Designing a nanobody against an Anaeromicrobium spore coat protein

This site on a spore coat protein from Anaeromicrobium poses a problem of mixed chemistry. Its largely helical surface sets greasy side chains among acids, bases and amides, so a binder has to cover hydrophobic patches without leaving their polar neighbours cut off from both water and partners. The binder here is a 125-residue nanobody.

Target sequence: MDHAYKNAKTQIMMYAFLDESRKKEELLINKIQLYVSFIKEKEVKSYLKQMIKTSREHINLCTDMMIKLNLE

Starting nanobody: QVQLQESGGGLVQAGGSLRLSCAASGRFFSLFSMGWFRQAPGKEREFVATISASLGTTYYTDSVKGRFTISRDNAKNTVYLQMNSLKPDDTAVYYCAALRGALPGDVDASDARYWGQGTQVTVSS

In silico complex, binder last:
Amino acid sequence: MDHAYKNAKTQIMMYAFLDESRKKEELLINKIQLYVSFIKEKEVKSYLKQMIKTSREHINLCTDMMIKLNLE
Amino acid sequence: QVQLQESGGGLVQAGGSLRLSCAASGRFFSLFSMGWFRQAPGKEREFVATISASLGTTYYTDSVKGRFTISRDNAKNTVYLQMNSLKPDDTAVYYCAALRGALPGDVDASDARYWGQGTQVTVSS
């Protein structure tokens, strides 16, 4: 009982952390996309686009882990 | 996994309206960004509209902005596309899709994990 309860509580907390992480990554992407439309310097624009790409990868990772936690 | 079924297609006169629905089955609907794509005869399947899973951020292809509205209801596992001021160029099979990755503005058919069967929309002059 105690171990099962603690394991279930831990999984709920990990799921909530992953869900919040996806939200924060999406907020970052939305913010970068607002700024990137005003940037003329190619090198800076490229760095911002790479940041978006990295955040998209993080969201995919979080989603995959959330699905995995629900299957276990 | 998610199974998707579109409905609400049909024949409508130019200037008219249709509302498409996409019913999802499965445990994970709320985790997926959702999208509508369309495919006219002889053309590639193109992005129409998306709505993100986390924040509900919407994005539209330019040709439908101001006329189409995507929405979702996670309690009913359903995504909608309200299509107003329809034009003959909107004629296509419309597909619902469950997407991976963040939106907006960076979506094509390769982002879809699950597809619906499609519903025909025909807009006559």

All structures and outcomes here are computed predictions, and none has been checked by experiment. Numbering runs sequentially along each chain, with no antibody scheme. Each candidate is made from and compared with the reference, meaning the best design so far.

Is binding to the target worse or better with F28I+D106Y? The binder's Phe28, in CDR1, rests against target Ile67, Asn70 and Leu71, while Asp106 in CDR3 only grazes target Arg56.

Prediction: Neither; binding is about unchanged, and the starting design remains the reference. Ile28 keeps Ile67 and Asn70 but loses Leu71. Tyr106 lies against target Ile52 and Arg56, with a backbone hydrogen bond to the latter. Elsewhere some contacts form, while binder Arg27 and Leu55 lose hydrogen bonds, so gains and losses may cancel.

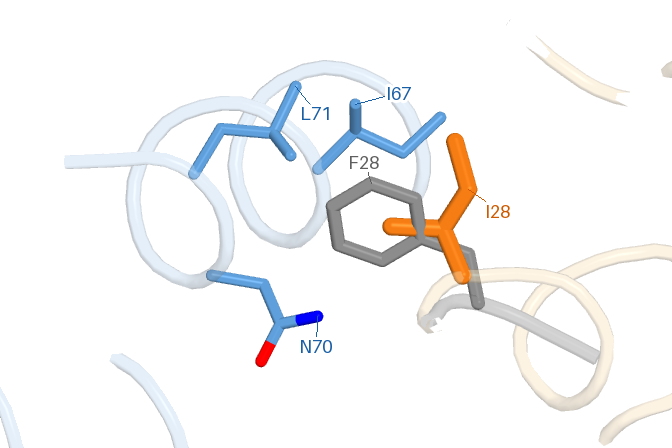
F28I beside target Ile67, Asn70 and Leu71, with the old side chain in gray, the new one in orange and target residues in blue. These views use one predicted model apiece and draw its polar contacts as dashes; the description keeps to bonds found in a majority of the models.

I only have budget for candidates predicted to improve binding. Does S52K+A102N qualify? Binder Ser52, in CDR2, hydrogen-bonds to target Glu26, and Ala102 in CDR3 sits against target Ile59.

Prediction: It doesn't; binding goes down sharply. The nanobody cannot be placed reliably, so there are no new contacts to read. Lysine may be too long for the serine's space despite its complementary charge, or asparagine may suit the greasy Ile59 poorly.

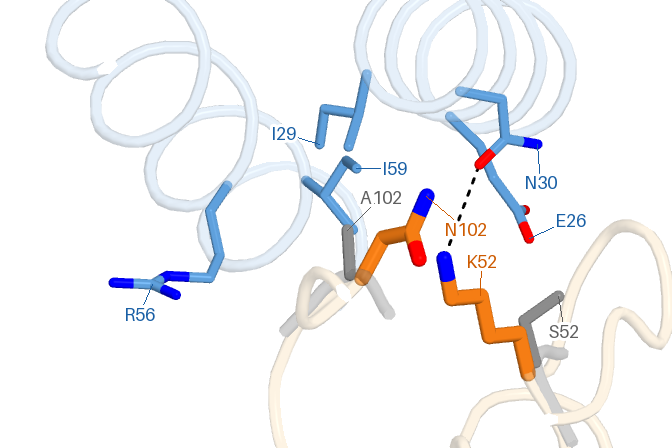
S52K+A102N with target Glu26, Ile29, Asn30, Arg56 and Ile59.

Does the T57N+G101I+P104W candidate hold on to the target more tightly? Binder Thr57, in CDR2, hydrogen-bonds to target Glu26 and Asn30. In CDR3, Gly101 makes a backbone hydrogen bond to target Asn60, and Pro104 touches target Ile29 and Gln33, with a backbone bond to Gln33.

Prediction: Seemingly not; its grip loosens. Asn57 keeps the threonine's partners, Ile101 leans on target Arg56 and Asn60, and Trp104 covers target Glu26, Ile29 and Ile59. The backbone bonds to Asn60 and Gln33 disappear, which suggests that the added bulk costs CDR3 its close fit.

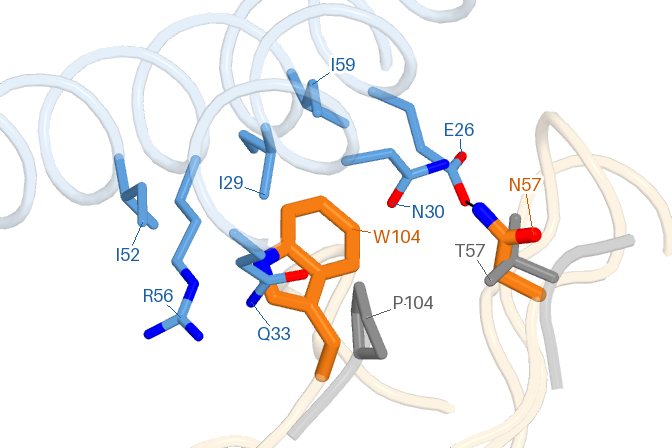
T57N+P104W with target Glu26, Ile29, Asn30, Gln33, Ile52, Arg56 and Ile59.

Claim: F28L+L31D is predicted to bind better than the reference. Agree or disagree? In CDR1, Phe28 contacts target Ile67, Asn70 and Leu71, while Leu31 lies on target Met66 and makes a backbone hydrogen bond to target Arg22.

Prediction: Disagree; it binds far worse, and no dependable complex emerges. Placing a carboxylate against Met66 is a plausible cause, especially as an earlier candidate tolerates isoleucine at 28, but neither edit is tested alone.

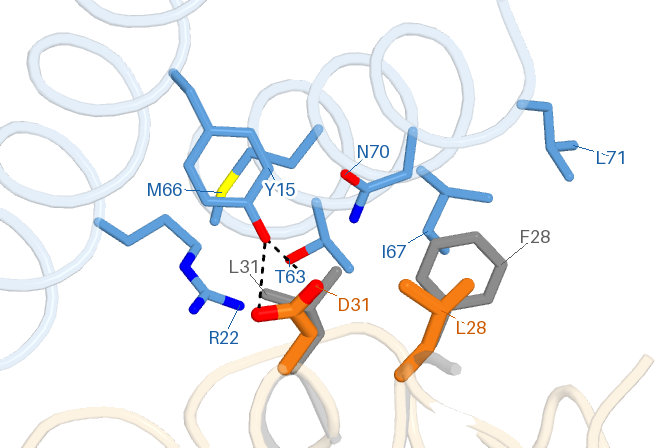
F28L+L31D with target Tyr15, Arg22, Thr63, Met66, Ile67, Asn70 and Leu71.

Does L55E leave binding intact? Binder Leu55, in CDR2, nestles against target Lys23, Glu26 and Leu27, with a backbone hydrogen bond to Glu26.

Prediction: No, it impairs binding, and the nanobody's position becomes uncertain. Leucine probably suits the surface formed by Leu27 and the carbon chains of Lys23 and Glu26. Glutamate would give up that hydrophobic cover and bring a like charge near Glu26.

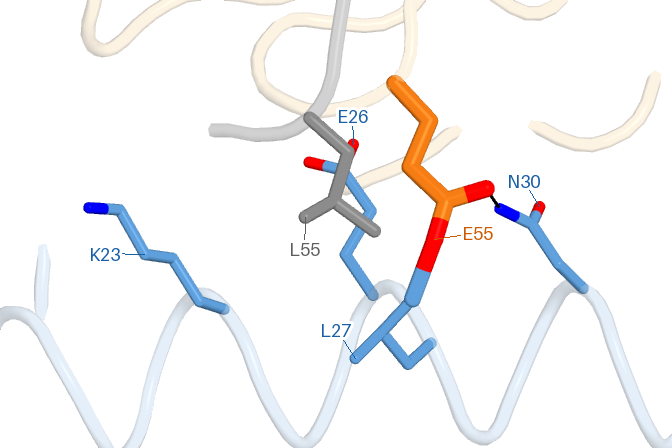
L55E with target Lys23, Glu26, Leu27 and Asn30.

Could you help me understand the effect of L55N+R100V+D106E on how well the binder recognises the target? Leu55 covers target Lys23, Glu26 and Leu27. In CDR3, Arg100 brushes target Asn60 and Asp64, and Asp106 just reaches target Arg56.

Prediction: Recognition suffers badly, leaving no trustworthy arrangement to inspect. Losing the leucine is a reasonable suspect given L55E, although the CDR3 edits may add to the damage.

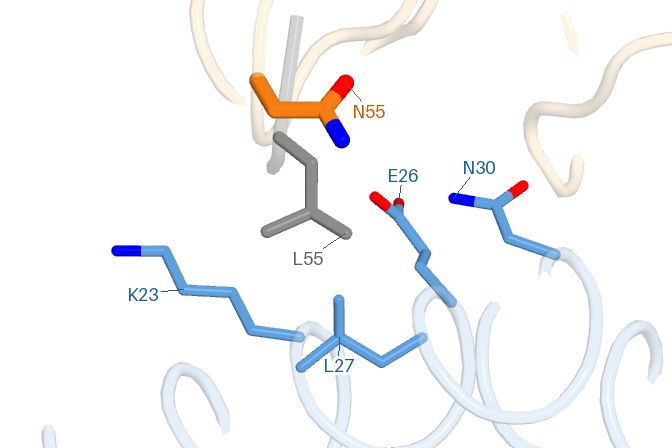
L55N with target Lys23, Glu26, Leu27 and Asn30.

Is binding worse or better with R100H alone? Binder Arg100 has only glancing contact with target Asn60 and Asp64.

Prediction: Neither; it is essentially unchanged, and the edit is not kept. His100 settles against Asn60. The arginine's charge appears to contribute little in this reference.

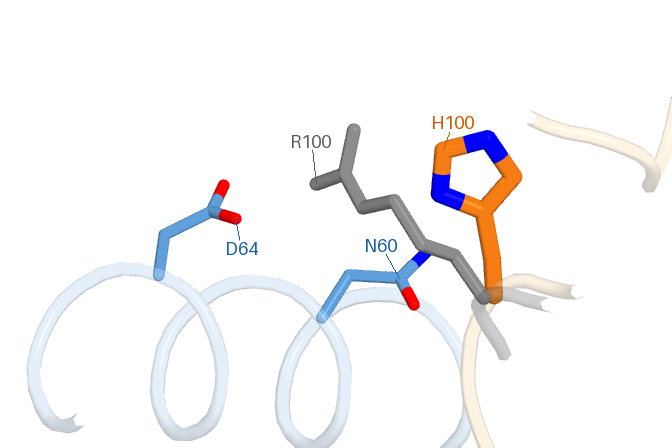
R100H with target Asn60 and Asp64.

My budget covers only predicted gains in binding. Does S52R+S54A+A102P qualify? Binder Ser52 hydrogen-bonds to target Glu26, its CDR2 neighbour Ser54 touches target Lys23, and Ala102 meets target Ile59.

Prediction: It doesn't; binding falls steeply, with no credible placement for the nanobody. As with S52K, a long basic side chain replaces a small hydroxyl-bearing one. Crowding near Glu26 would explain both results, though other edits accompany each.

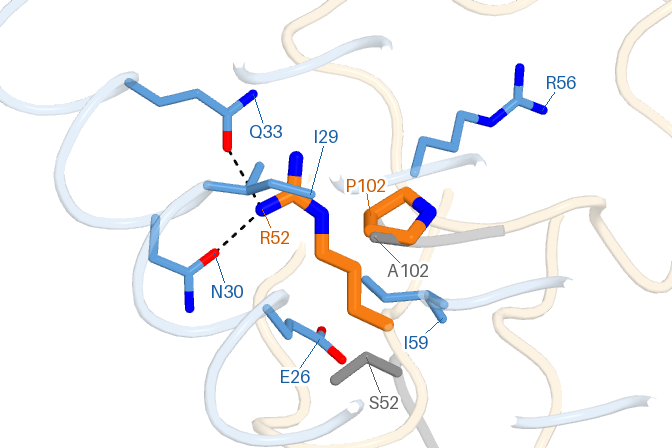
S52R+A102P with target Glu26, Ile29, Asn30, Gln33, Arg56 and Ile59.

Does the L55S+R100L candidate hold on more tightly? Binder Leu55 lies across target Lys23, Glu26 and Leu27, whereas Arg100 skims target Asn60 and Asp64.

Prediction: Seemingly not; its grip loosens greatly, and its contacts cannot be assigned. Every polar replacement of Leu55 so far accompanies a loss, pointing to a need for hydrophobic bulk. Both larger losses also put an aliphatic residue at 100, so that edit may matter too.

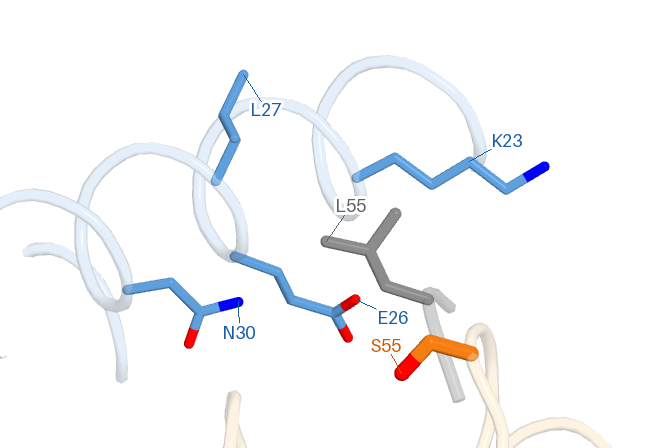
L55S with target Lys23, Glu26, Leu27 and Asn30.

Claim: F28Y gives a better predicted binder than the reference. Agree or disagree? The ring of binder Phe28 touches target Ile67, Asn70 and Leu71.

Prediction: Disagree; it's about equal, and the reference stands. Tyr28 keeps Ile67, hydrogen-bonds to Asn70 and reaches target Glu72 in place of Leu71. This looks like an even exchange of greasy contact for polar contact.

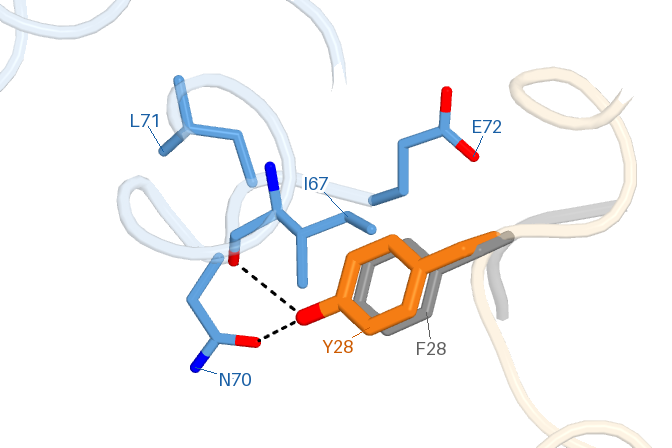
F28Y with target Ile67, Asn70, Leu71 and Glu72.

Does S52T+G56Y+G101A leave binding intact? Binder Ser52 hydrogen-bonds to target Glu26, Gly56 in CDR2 has no lasting target contact, and Gly101 makes a backbone hydrogen bond to target Asn60.

Prediction: Yes, and it improves it, so all three edits enter the reference. Thr52 keeps the bond to Glu26 and now also presses against that residue, while Ala101 preserves the bond to Asn60. Tyr56 finds no consistent partner. Small methyl additions may tighten the fit without breaking hydrogen bonds, but an indirect effect of Tyr56 cannot be excluded.

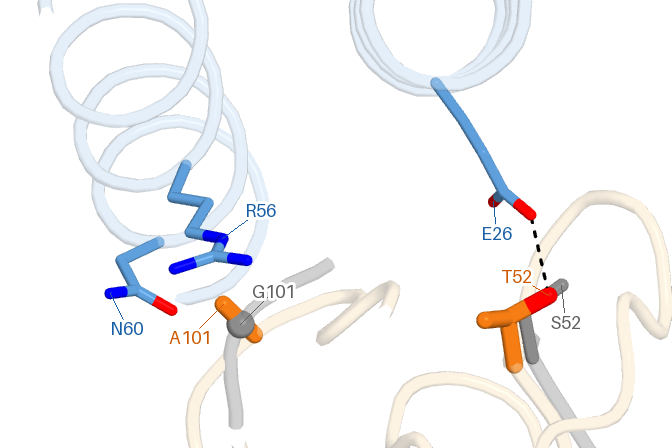
S52T+G101A with target Glu26, Arg56 and Asn60.

I wonder about F28H+L103D: how does it affect recognition of the target? Binder Phe28 still rests on target Ile67, Asn70 and Leu71, and Leu103 in CDR3 lies against target Arg56.

Prediction: Recognition improves, and this candidate becomes the reference. His28 touches Ile67 and Asn70 and hydrogen-bonds to Asn70. Nearby, binder Arg27 gains hydrogen bonds to target Asn70 and the Glu72 backbone, and binder Ser30 bonds to Glu72. Asp103 only grazes target Gln33, Ile52 and Arg56. The richer CDR1 network may explain the gain, though the edits are not tested separately.

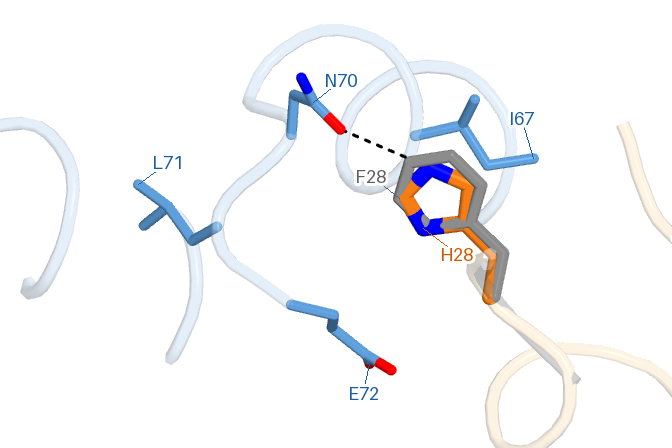
F28H with target Ile67, Asn70, Leu71 and Glu72.

Is binding worse or better with L31Q+T52R+A101Q? Binder Leu31 contacts target Met66, Ile67 and Glu72, and Thr52 touches and hydrogen-bonds to target Glu26. Ala101 sits on target Ile59. Leu31 and Ala101 also make backbone bonds to target Arg22 and Asn60, respectively.

Prediction: Much worse, with no reliable binding geometry. The edits disturb all three loops, making position 31 polar and enlarging 52 and 101. Each resembles an edit in an earlier unfavorable candidate, so any could be responsible.

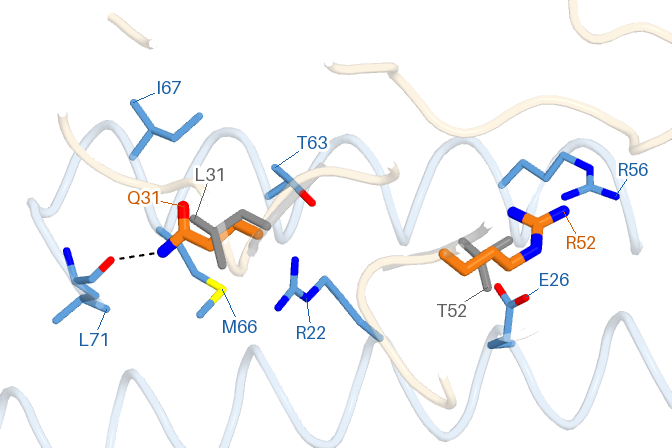
L31Q+T52R with target Arg22, Glu26, Arg56, Thr63, Met66, Ile67 and Leu71.

I can only afford candidates expected to bind better. Does T52S+A102P+D103T qualify? Binder Thr52 rests on and bonds to target Glu26. Ala102 now merely brushes target Arg56, and Asp103 lightly contacts target Gln33, Ile52 and Arg56.

Prediction: It doesn't; binding is about flat, so the reference stays. Ser52 retains the Glu26 bond, and Thr103 grazes Arg56. Pro102 meets target Glu26 and Ile59 and makes a backbone bond to Arg56, which also gains a salt bridge from binder Asp111. Binder His28 switches its hydrogen bond from target Asn70 to Glu72, while binder Ser30 and Ala101 lose theirs, perhaps offsetting the gains. Proline's acceptability here hints that it is not the main problem in S52R+S54A+A102P.

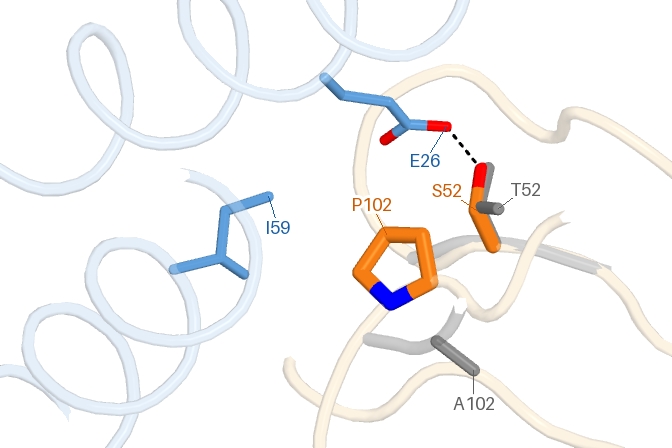
T52S+A102P with target Glu26 and Ile59, the old binder overlaid on the new pose.

Does the S30L candidate hold the target more tightly? Binder Ser30, in CDR1, hydrogen-bonds to target Glu72.

Prediction: Seemingly not; its grip stays similar, and serine is retained. Leu30 makes only faint contact with target Arg22. The serine's bond goes, as do those from binder Arg27 to the Glu72 backbone and from His28 to target Asn70. The contacts do not explain why these losses cost so little.

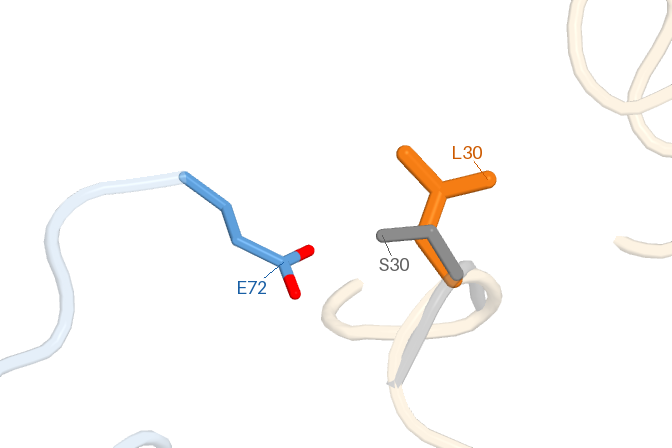
S30L with target Glu72.

Claim: G105D is expected to bind better than the reference. Agree or disagree? Binder Gly105, in CDR3, makes no persistent contact with the target.

Prediction: Agree, it binds better, and the edit is kept. Asp105 hydrogen-bonds to target Gln33 and forms a salt bridge with target Lys49. Binder Asp103 now pairs with Lys49 too, and Ala101 gains a backbone bond to target Arg56, although Pro104 leaves target Ile29. The new carboxylate probably helps anchor CDR3 to this positive part of the surface.

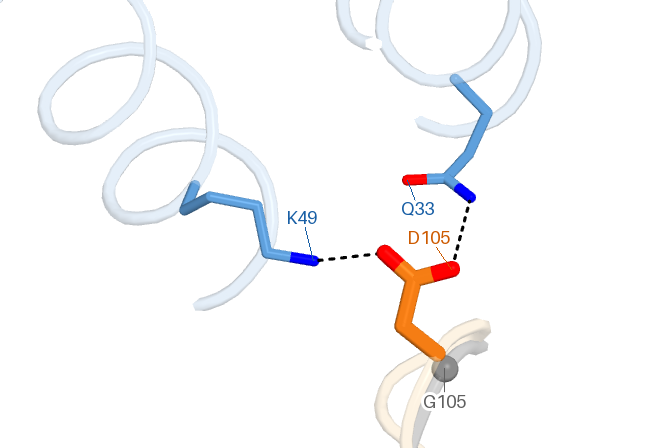
G105D with target Gln33 and Lys49.

Which design is best overall? It carries F28H+S52T+G56Y+G101A+L103D+G105D and is predicted to bind far better than the start, with a confidently modelled interface.

Its sequence: QVQLQESGGGLVQAGGSLRLSCAASGRHFSLFSMGWFRQAPGKEREFVATITASLYTTYYTDSVKGRFTISRDNAKNTVYLQMNSLKPDDTAVYYCAALRAADPDDVDASDARYWGQGTQVTVSS

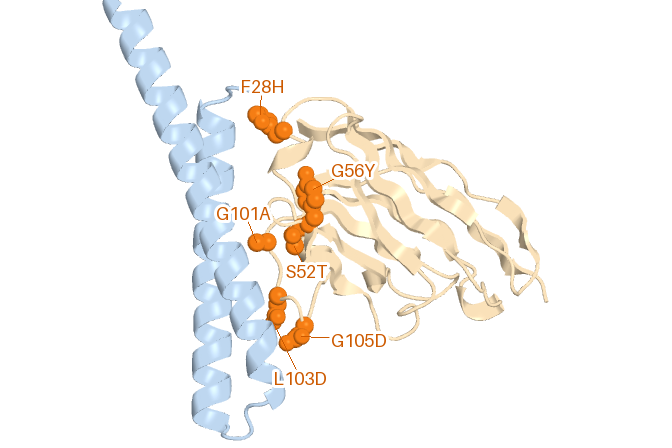
The whole final complex, with the target in pale blue, the binder in pale orange and side chains that differ from the start as orange spheres.

What does this target want from a binder? In CDR2, the predictions favor hydrophobic Leu55 against target Glu26 and Leu27, a small hydroxyl-bearing residue at 52 for Glu26, and a hydrogen-bonding side chain at 57 for target Asn30. In CDR1, they favor Leu31 on target Met66 and a residue at 28 that covers target Ile67. Several side chains serve there, and the best design uses histidine within a polar network around target Asn70 and Glu72. In CDR3, they favor a small residue at 101 that preserves the backbone bond to target Asn60, Pro104 against target Gln33, and aspartates facing target Lys49. Asp105 is the one gain traced to a single edit.

The predictions argue against polar replacements for binder Leu55. Less certainly, because the edits come in combinations, they also argue against polar residues at 31, long basic ones at 52, and extra bulk at 101 and 104.